# Designing a minibinder against ribosome hibernation promoting factor

The target is bacterial ribosome hibernation promoting factor.

Target sequence: MRVEIRARNIPLTETLRTYAERRVRFALDRLSDRVKEVVVRLEDANGPKGGVDQVCRVALRLEHGRELAIESSDTNLLAAIDRTLERASNAVTRAVGRAQRQDGARLRDAAWQPDEAATLT

Starting binder sequence: SVEEEVKRLARLGMRDGGPEGREAARWGARLFRAIQRELAEADKDDEDQRQLIRQLQEAFARIMREEMAYYIRRGRRRAAENQ

Predicted complex (target, then binder):
């Protein structure tokens, strides 16, 4: 799983970058075989004087080219990062779980109703 | 101390946490060193910088306790299942 951290109007120090990378890897590590790339974009939308709006955007590229994007804002940059990554983890878990259940249901339906498509024809 | 707690959790994660626990321990050590370096180099007159470093230090200590505990429990559960 490849992780990139980018920032706009926020100094991207080594500590901030390392913190964000760790948060990504912990939140998504169980799903690393399903997530190919994660890009985290951090932005101070109001600049130094009006800094009530710290924005975290997480873009994920999953297996098979599927993409997800999640965004949160907060007055605290670390809170914005944490909330966005929690929401991203939940979204990936739901997306992976839905695909697995649909595949399992389709196989079970075929076993129970092997001629359903032929009947409908 | 936070340093002693982090070292203890990292050692348990290396021993009991499996591959994920070992990776988390390495990332934790890297982050801990980055925080210490930035604290040593911080401008005494830059209060915003110092406040962000303190926030990161508090967040790191909390996360280290929670994440390592999770990986240690998971690794021990997997070992028990393989008996």

All structures and binding outcomes here are predicted by computation, and none is measured.

## Helices 2 and 3 along the target's Thr15 to Arg23

Round 1. What does L31Y, in the binder's helix 2, do to the starting design?

Result: The variant is predicted to bind better and becomes the baseline, the design on which further edits are made and judged. Leu31 rests against the target's Thr15 and Thr18. Tyrosine keeps both contacts, reaches target Tyr19 and hydrogen bonds to the Thr15 backbone. Elsewhere, binder Glu23 gains a salt bridge with target Arg22, and binder Glu66 meets target Phe26, so the benefit may not all be local.

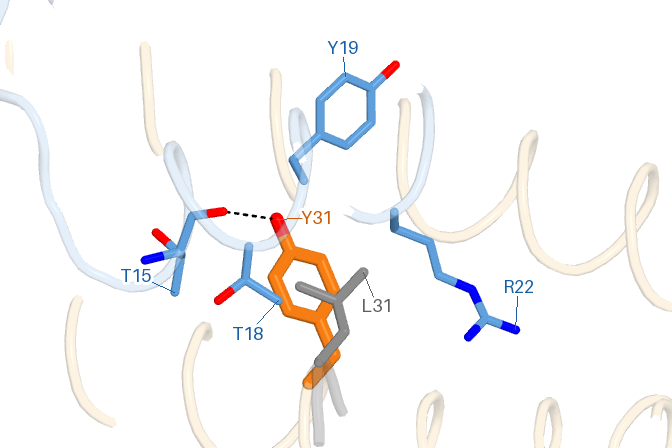
L31Y beside target Thr15, Thr18, Tyr19 and Arg22, with the old side chain in gray, the new one in orange and target residues in blue. Throughout, dashed lines are the polar contacts of just the one model drawn; the text goes by what most predictions agree on, which may be fewer bonds.

Round 2. How does the binder fare with W27Q in helix 2 and L56M in helix 3?

Result: It underperforms in silico, and the baseline stays. Trp27 lies against the target's Thr18 and Arg22, whereas glutamine only grazes Arg22. Met56 keeps leucine's contacts with target Thr15 and Leu78 but trades Tyr19 for Leu16. Binder Glu23 also loses its salt bridge. Either edit could be responsible.

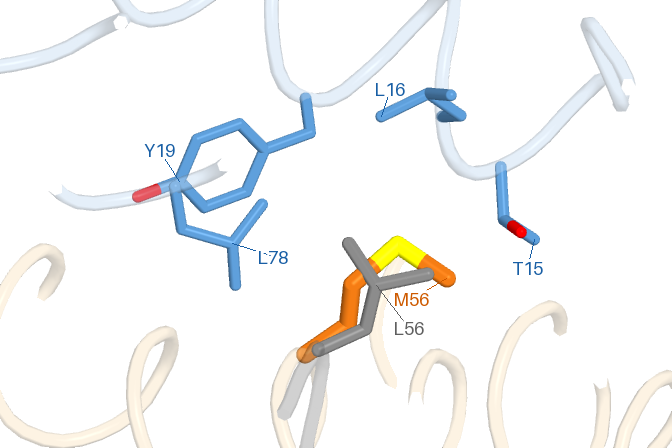
L56M with target Thr15, Leu16, Tyr19 and Leu78.

Round 3. What follows from combining Y31L and R37K in helix 2?

Result: The pair is predicted to bind far worse and is dropped. Leu31 gives up target Tyr19 and the hydrogen bond to the Thr15 backbone, and the contacts that binder Glu23 and Glu66 gain in round 1 disappear. Arg37 only brushes target Glu14, and lysine finds no lasting partner. Undoing round 1 plausibly contributes, but its share cannot be separated from that of R37K.

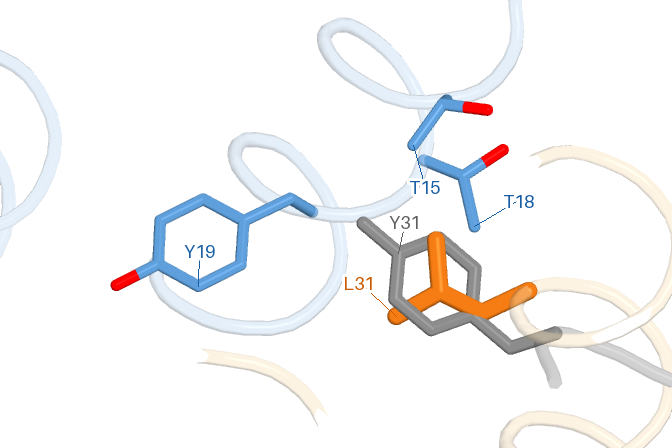
Y31L with target Thr15, Thr18 and Tyr19.

Round 4. What is the effect of E23P, early in helix 2?

Result: This edit underperforms the baseline in silico and is not kept. Binder Glu23 forms a salt bridge with target Arg22, while proline makes no persistent target contact. The lost charge pair may matter, as may proline's lack of a backbone NH for helical hydrogen bonding.

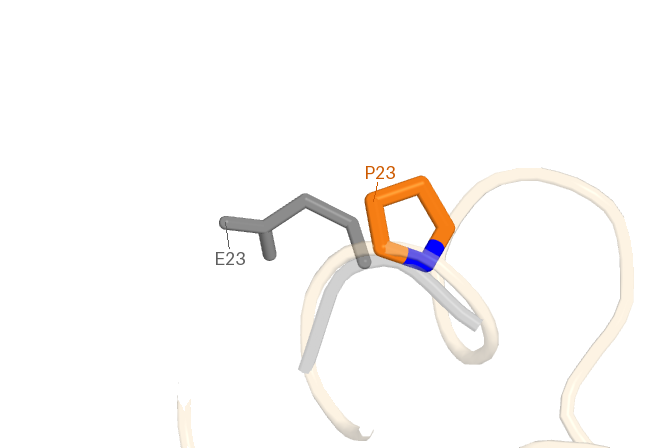
E23P, with the old binder laid onto the new pose and no target residue near enough to draw.

Round 5. How does R62S in helix 3 compare with the baseline?

Result: Predicted binding is about the same, so Arg62 stays. The arginine hydrogen bonds to target Tyr19 and pairs with target Asp82, but it also sits near the positive charge of target Arg23. Serine removes the attractions and the repulsion together, and these changes may roughly cancel.

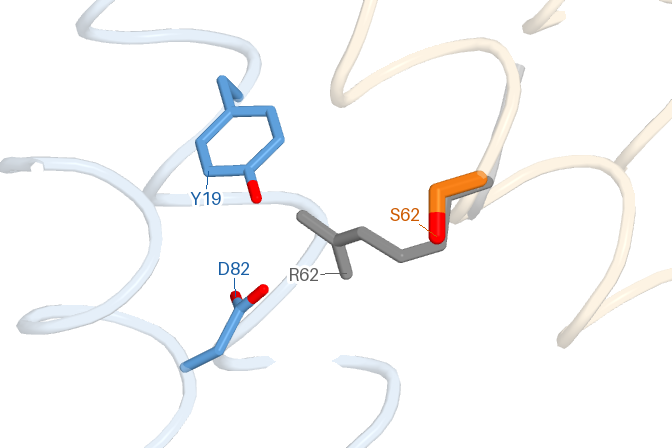
R62S with target Tyr19 and Asp82.

## The target's Arg22, Arg23 and Phe26, and the neighbouring threonines

Round 6. What happens with W27L in helix 2 and E67W in helix 3?

Result: The variant is predicted to bind far worse, and neither edit is kept. In the baseline, Trp27 covers target Thr18 and Arg22, while Glu67 forms salt bridges with target Arg22 and Arg23 and lies against Phe26. A bulky, neutral tryptophan cannot replace that charge. The variant has no reliably modelled position on the target, so its contacts are unknown, and neither edit can be singled out.

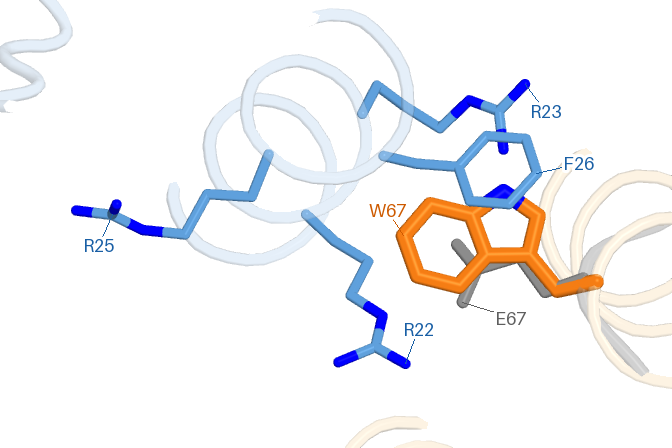
E67W laid onto the earlier design's pose, with target Arg22, Arg23, Arg25 and Phe26.

Round 7. What do A59K and E67F, both in helix 3, do together?

Result: They underperform by a wide margin in silico and are set aside. No dependable arrangement of the complex emerges. Ala59 normally sits against target Tyr19, where a long, charged lysine may fit poorly, and Phe67 offers the target's arginines no negative charge. Both changes could contribute.

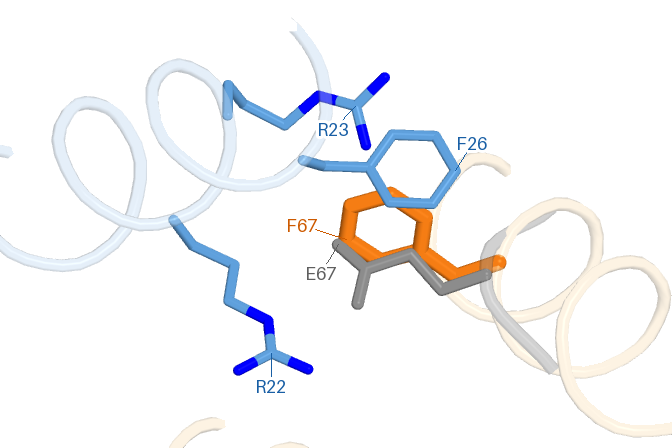
E67F laid onto the earlier design's pose, with target Arg22, Arg23 and Phe26.

Round 8. How does the binder respond to Y31N in helix 2?

Result: It performs on a par with the baseline in silico, and Tyr31 remains. Asparagine only skims target Thr18, losing tyrosine's backbone hydrogen bond and its packing across Thr15, Thr18 and Tyr19. The contacts do not explain why this costs so little, but the outcome argues against a strict need for an aromatic ring here.

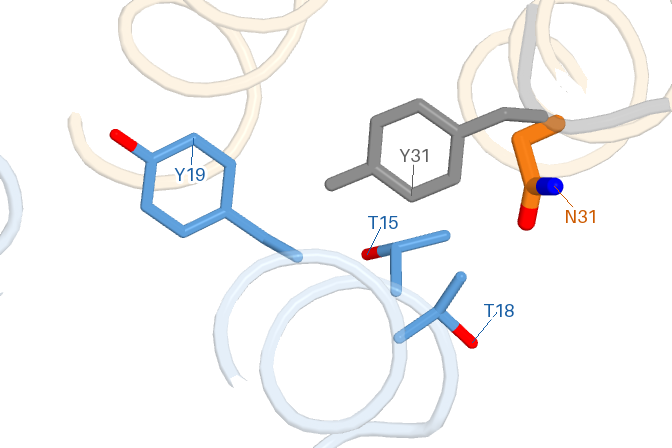
Y31N with target Thr15, Thr18 and Tyr19.

Round 9. What comes of E67D, which shortens a helix 3 side chain but keeps its charge?

Result: The design is predicted to bind far worse, so Glu67 stays. The variant cannot be placed on the target with confidence. Aspartate is just one methylene shorter than glutamate, which suggests that charge alone is insufficient. The side chain probably needs glutamate's reach to pair with target Arg22 and Arg23 while resting on Phe26.

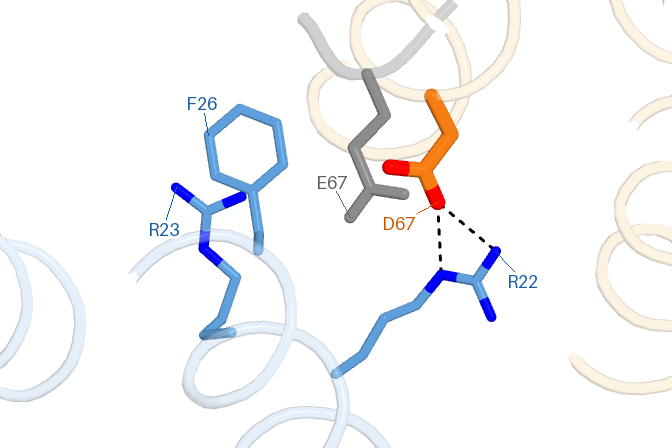
E67D with target Arg22, Arg23 and Phe26.

Round 10. What if E38T in helix 2 accompanies E67D?

Result: The combination greatly underperforms in silico and is discarded. Baseline Glu38 hydrogen bonds to both the backbone and the side chain of target Thr15, which a shorter threonine might not reach. There is no trustworthy pose in which to check this. Since E67D alone causes a large drop, the round says little about E38T.

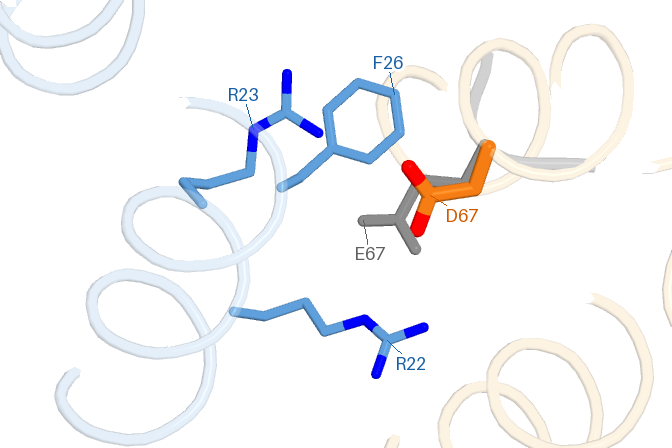
E67D laid onto the earlier design's pose, with target Arg22, Arg23 and Phe26.

Round 11. What does the charge reversal E38K do in helix 2?

Result: Predicted binding is far worse, and the edit is rejected. Glu38 lies near the like charge of target Glu14, so lysine might seem attractive. Yet lysine loses the hydrogen bonds to target Thr15 and hardly contacts it, and binder Ile35 slips off Thr15 too. Backbone NH groups near the start of a helix, where Thr15 sits, often welcome a carboxylate. That role seems to outweigh the nearby repulsion.

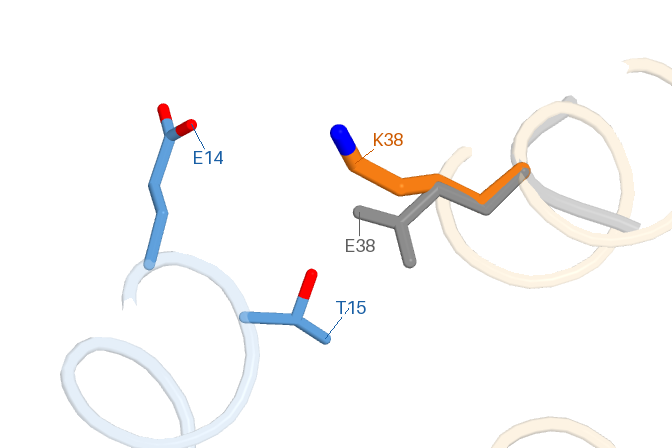
E38K with target Glu14 and Thr15, the old binder laid onto the new pose.

Round 12. How does the aromatic exchange W27Y in helix 2 turn out?

Result: It underperforms heavily in silico, leaving Trp27 in place. Tyrosine meets target Thr18 and Arg22 just as tryptophan does, so the local contacts do not explain the drop. Farther away, binder Glu23 loses target Arg22 and binder Glu66 loses target Phe26, while binder Glu38 gains target Thr13. This may reflect a shift in how the binder sits.

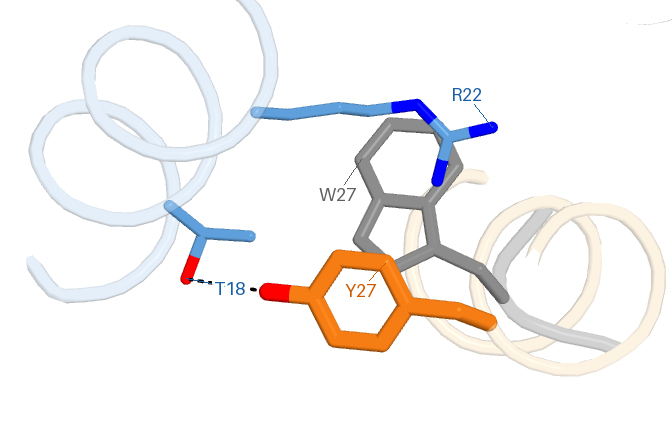
W27Y with target Thr18 and Arg22.

## From the target's Asp44 to its Phe26

Round 13. What is the effect of D48K in helix 3?

Result: The variant outperforms the baseline in silico and replaces it. Asp48 makes only glancing contact with the target's Lys49, whereas Lys48 forms a salt bridge with target Asp44. No other contacts change, so a long, positive side chain reaching this acidic strand residue is the likely explanation.

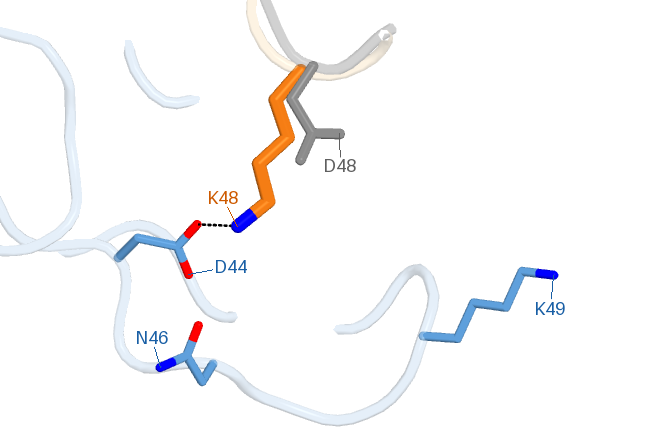
D48K with target Asp44, Asn46 and Lys49.

Round 14. What happens when A34L enlarges a side chain in helix 2 and I63A shrinks one in helix 3?

Result: The design is predicted to bind better, and both edits enter the baseline. Ala34 scarcely reaches target Thr15, while leucine packs against both Glu14 and Thr15. Ala63 keeps isoleucine's contact with target Arg23 but lets go of Tyr19. Binder Ile35 loses target Thr15, and binder Arg62 loses its bonds to target Tyr19 and Asp82. Leucine's added surface may outweigh these losses, though neither edit is tested alone.

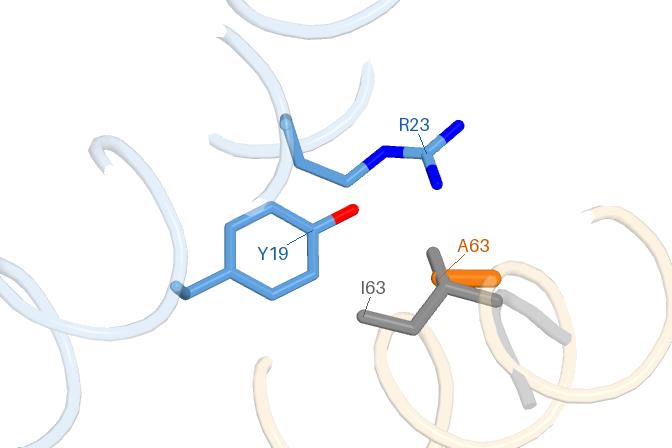
I63A with target Tyr19 and Arg23.

Round 15. How do K48H and F60V, both in helix 3, affect the design?

Result: Together they underperform in silico, and the baseline holds. Lys48 is only loosely in contact with target Asp44 in this baseline, and the shorter, mostly neutral histidine has no stable partner. Phenylalanine and valine at position 60 both just brush target Tyr19. The clearest change is indirect, as binder Leu34 comes away from target Glu14 and Thr15, and it cannot be assigned to either edit.

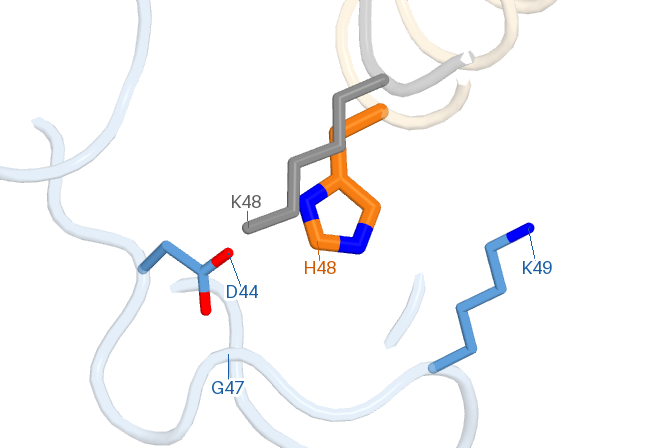
K48H with target Asp44, Gly47 and Lys49.

Round 16. What does Y70V do, farther along helix 3?

Result: Predicted binding is essentially unchanged, and Tyr70 is retained. Both tyrosine and valine lean on target Phe26, so a modest hydrophobic side chain appears to be enough. Binder Glu20 also comes near the like charge of target Asp29, with no evident net cost.

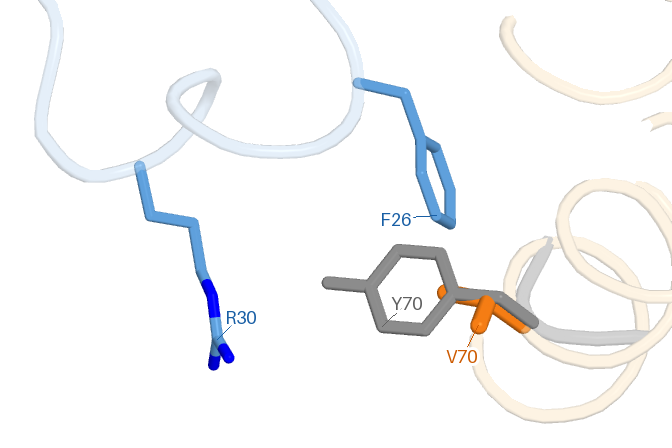
Y70V with target Phe26 and Arg30.

## Around the target's Tyr19 and Arg22

Round 17. What follows from E23R in helix 2 with A63G in helix 3?

Result: This pair is predicted to bind far worse and is not carried forward. Arginine at binder position 23 loses the salt bridge to target Arg22 and finds no replacement. Gly63 exchanges alanine's packing against target Arg23 for a backbone hydrogen bond. Added positive charge may suit this arginine-rich surface poorly, and glycine tends to destabilize helices, but the two effects are not separated.

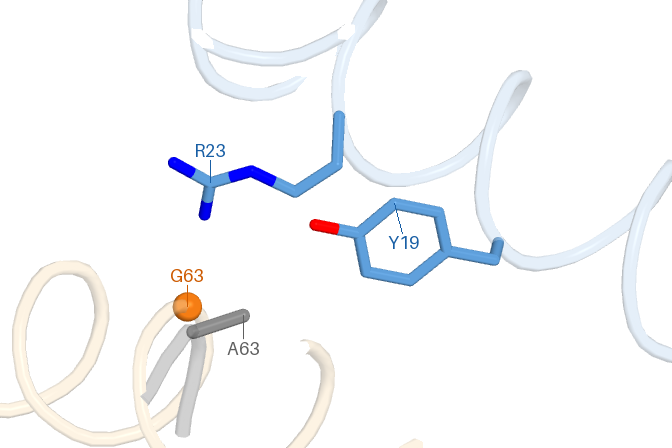
A63G with target Tyr19 and Arg23.

Round 18. How does W27E in helix 2 compare with the baseline?

Result: The two are about level in silico, and Trp27 stays. Glutamate gives up tryptophan's packing against target Thr18 and Arg22, keeping only a faint contact with the latter, and binder Glu23 loses its salt bridge. New contacts may compensate: binder Ala24, Ile35 and Phe60 engage target Arg22, Thr15 and Tyr19, respectively. Set beside W27Y, this shows that side-chain size alone does not predict the outcome here.

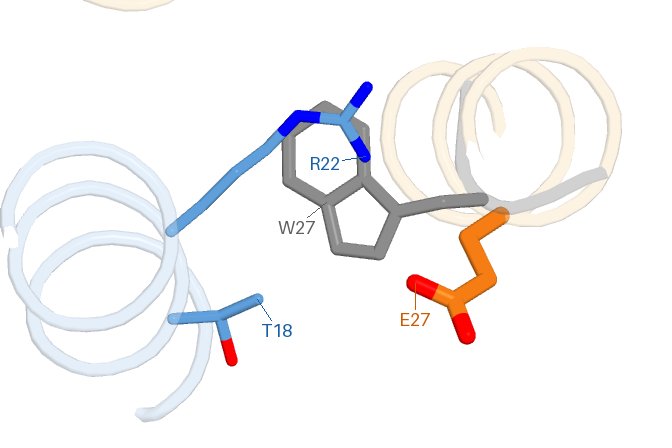
W27E with target Thr18 and Arg22.

Round 19. What happens when Y31L in helix 2 is paired with F60L in helix 3?

Result: The variant outperforms the baseline in silico, and both edits are kept. Leu31 loses the hydrogen bond to the target's Thr15 backbone but, unlike in round 3, contacts Tyr19 as well as Thr15 and Thr18. Leu60, like phenylalanine, only grazes target Tyr19. Binder Trp27 now lies against Tyr19 and hydrogen bonds to the Thr18 backbone, binder Leu34 gains Thr18, and binder Glu23 loses its salt bridge. The smaller side chains may let helix 2 settle differently, so the value of Leu31 seems to depend on its neighbours.

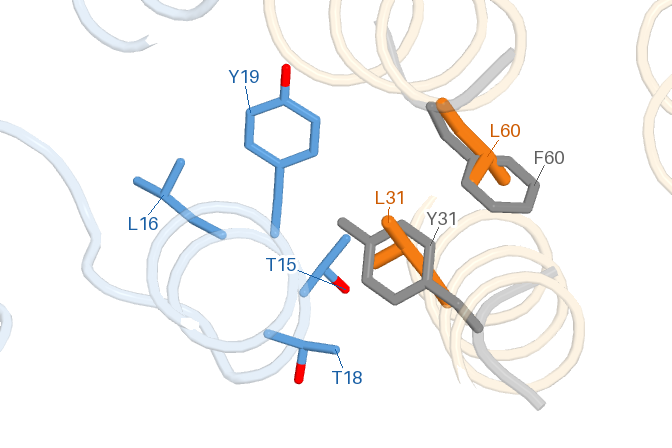
Y31L and F60L with target Thr15, Leu16, Thr18 and Tyr19.

## The whole interface

The round 19 design is the best of the series. It is predicted to bind far better than the start, and its interface is modelled with confidence. It carries A34L, D48K, F60L and I63A, with position 31 back at its original leucine.

Final binder sequence: SVEEEVKRLARLGMRDGGPEGREAARWGARLFRLIQRELAEADKDDEKQRQLIRQLQEALARAMREEMAYYIRRGRRRAAENQ

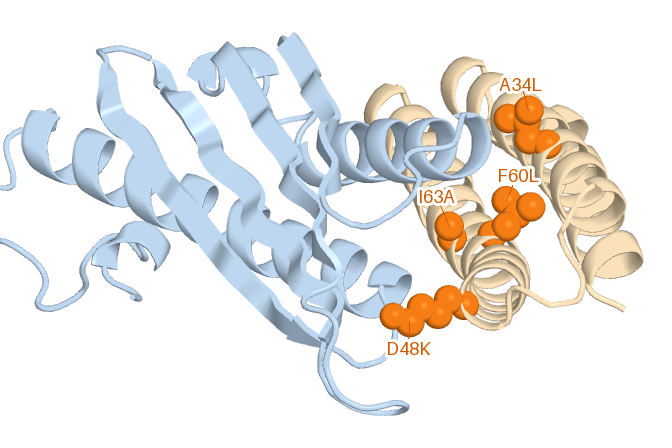
The final complex, with the target in pale blue, the binder in pale orange and side chains that differ from the start as orange spheres.

The predictions most clearly favor two binder glutamates. Glu67 pairs with the target's Arg22 and Arg23 beside Phe26, and even aspartate fails to substitute. Glu38 hydrogen bonds to target Thr15, and lysine is strongly disfavored in its place. Near the start of helix 3, the predictions prefer lysine to aspartate at position 48, facing target Asp44.

Between these polar contacts, the favored design covers the target's Thr15, Thr18, Tyr19 and Leu78 with largely hydrophobic side chains: Trp27, Leu31, Leu34, Ile35, Leu56 and Ala59. Leu34 with Ala63, and Leu31 with Leu60, are supported only as pairs. Binder Tyr70 and Tyr71 rest on target Phe26, although valine serves about as well at position 70, as does serine in place of Arg62 on an earlier baseline.

Besides changes to the two glutamates, the predictions argue against proline at binder position 23, against Arg23 combined with Gly63 in the binder, and against tyrosine at position 27, even though glutamate is tolerated there. Overall, they favor charged side chains long enough to reach their partners, on either side of a hydrophobic patch whose residues are sized to fit together.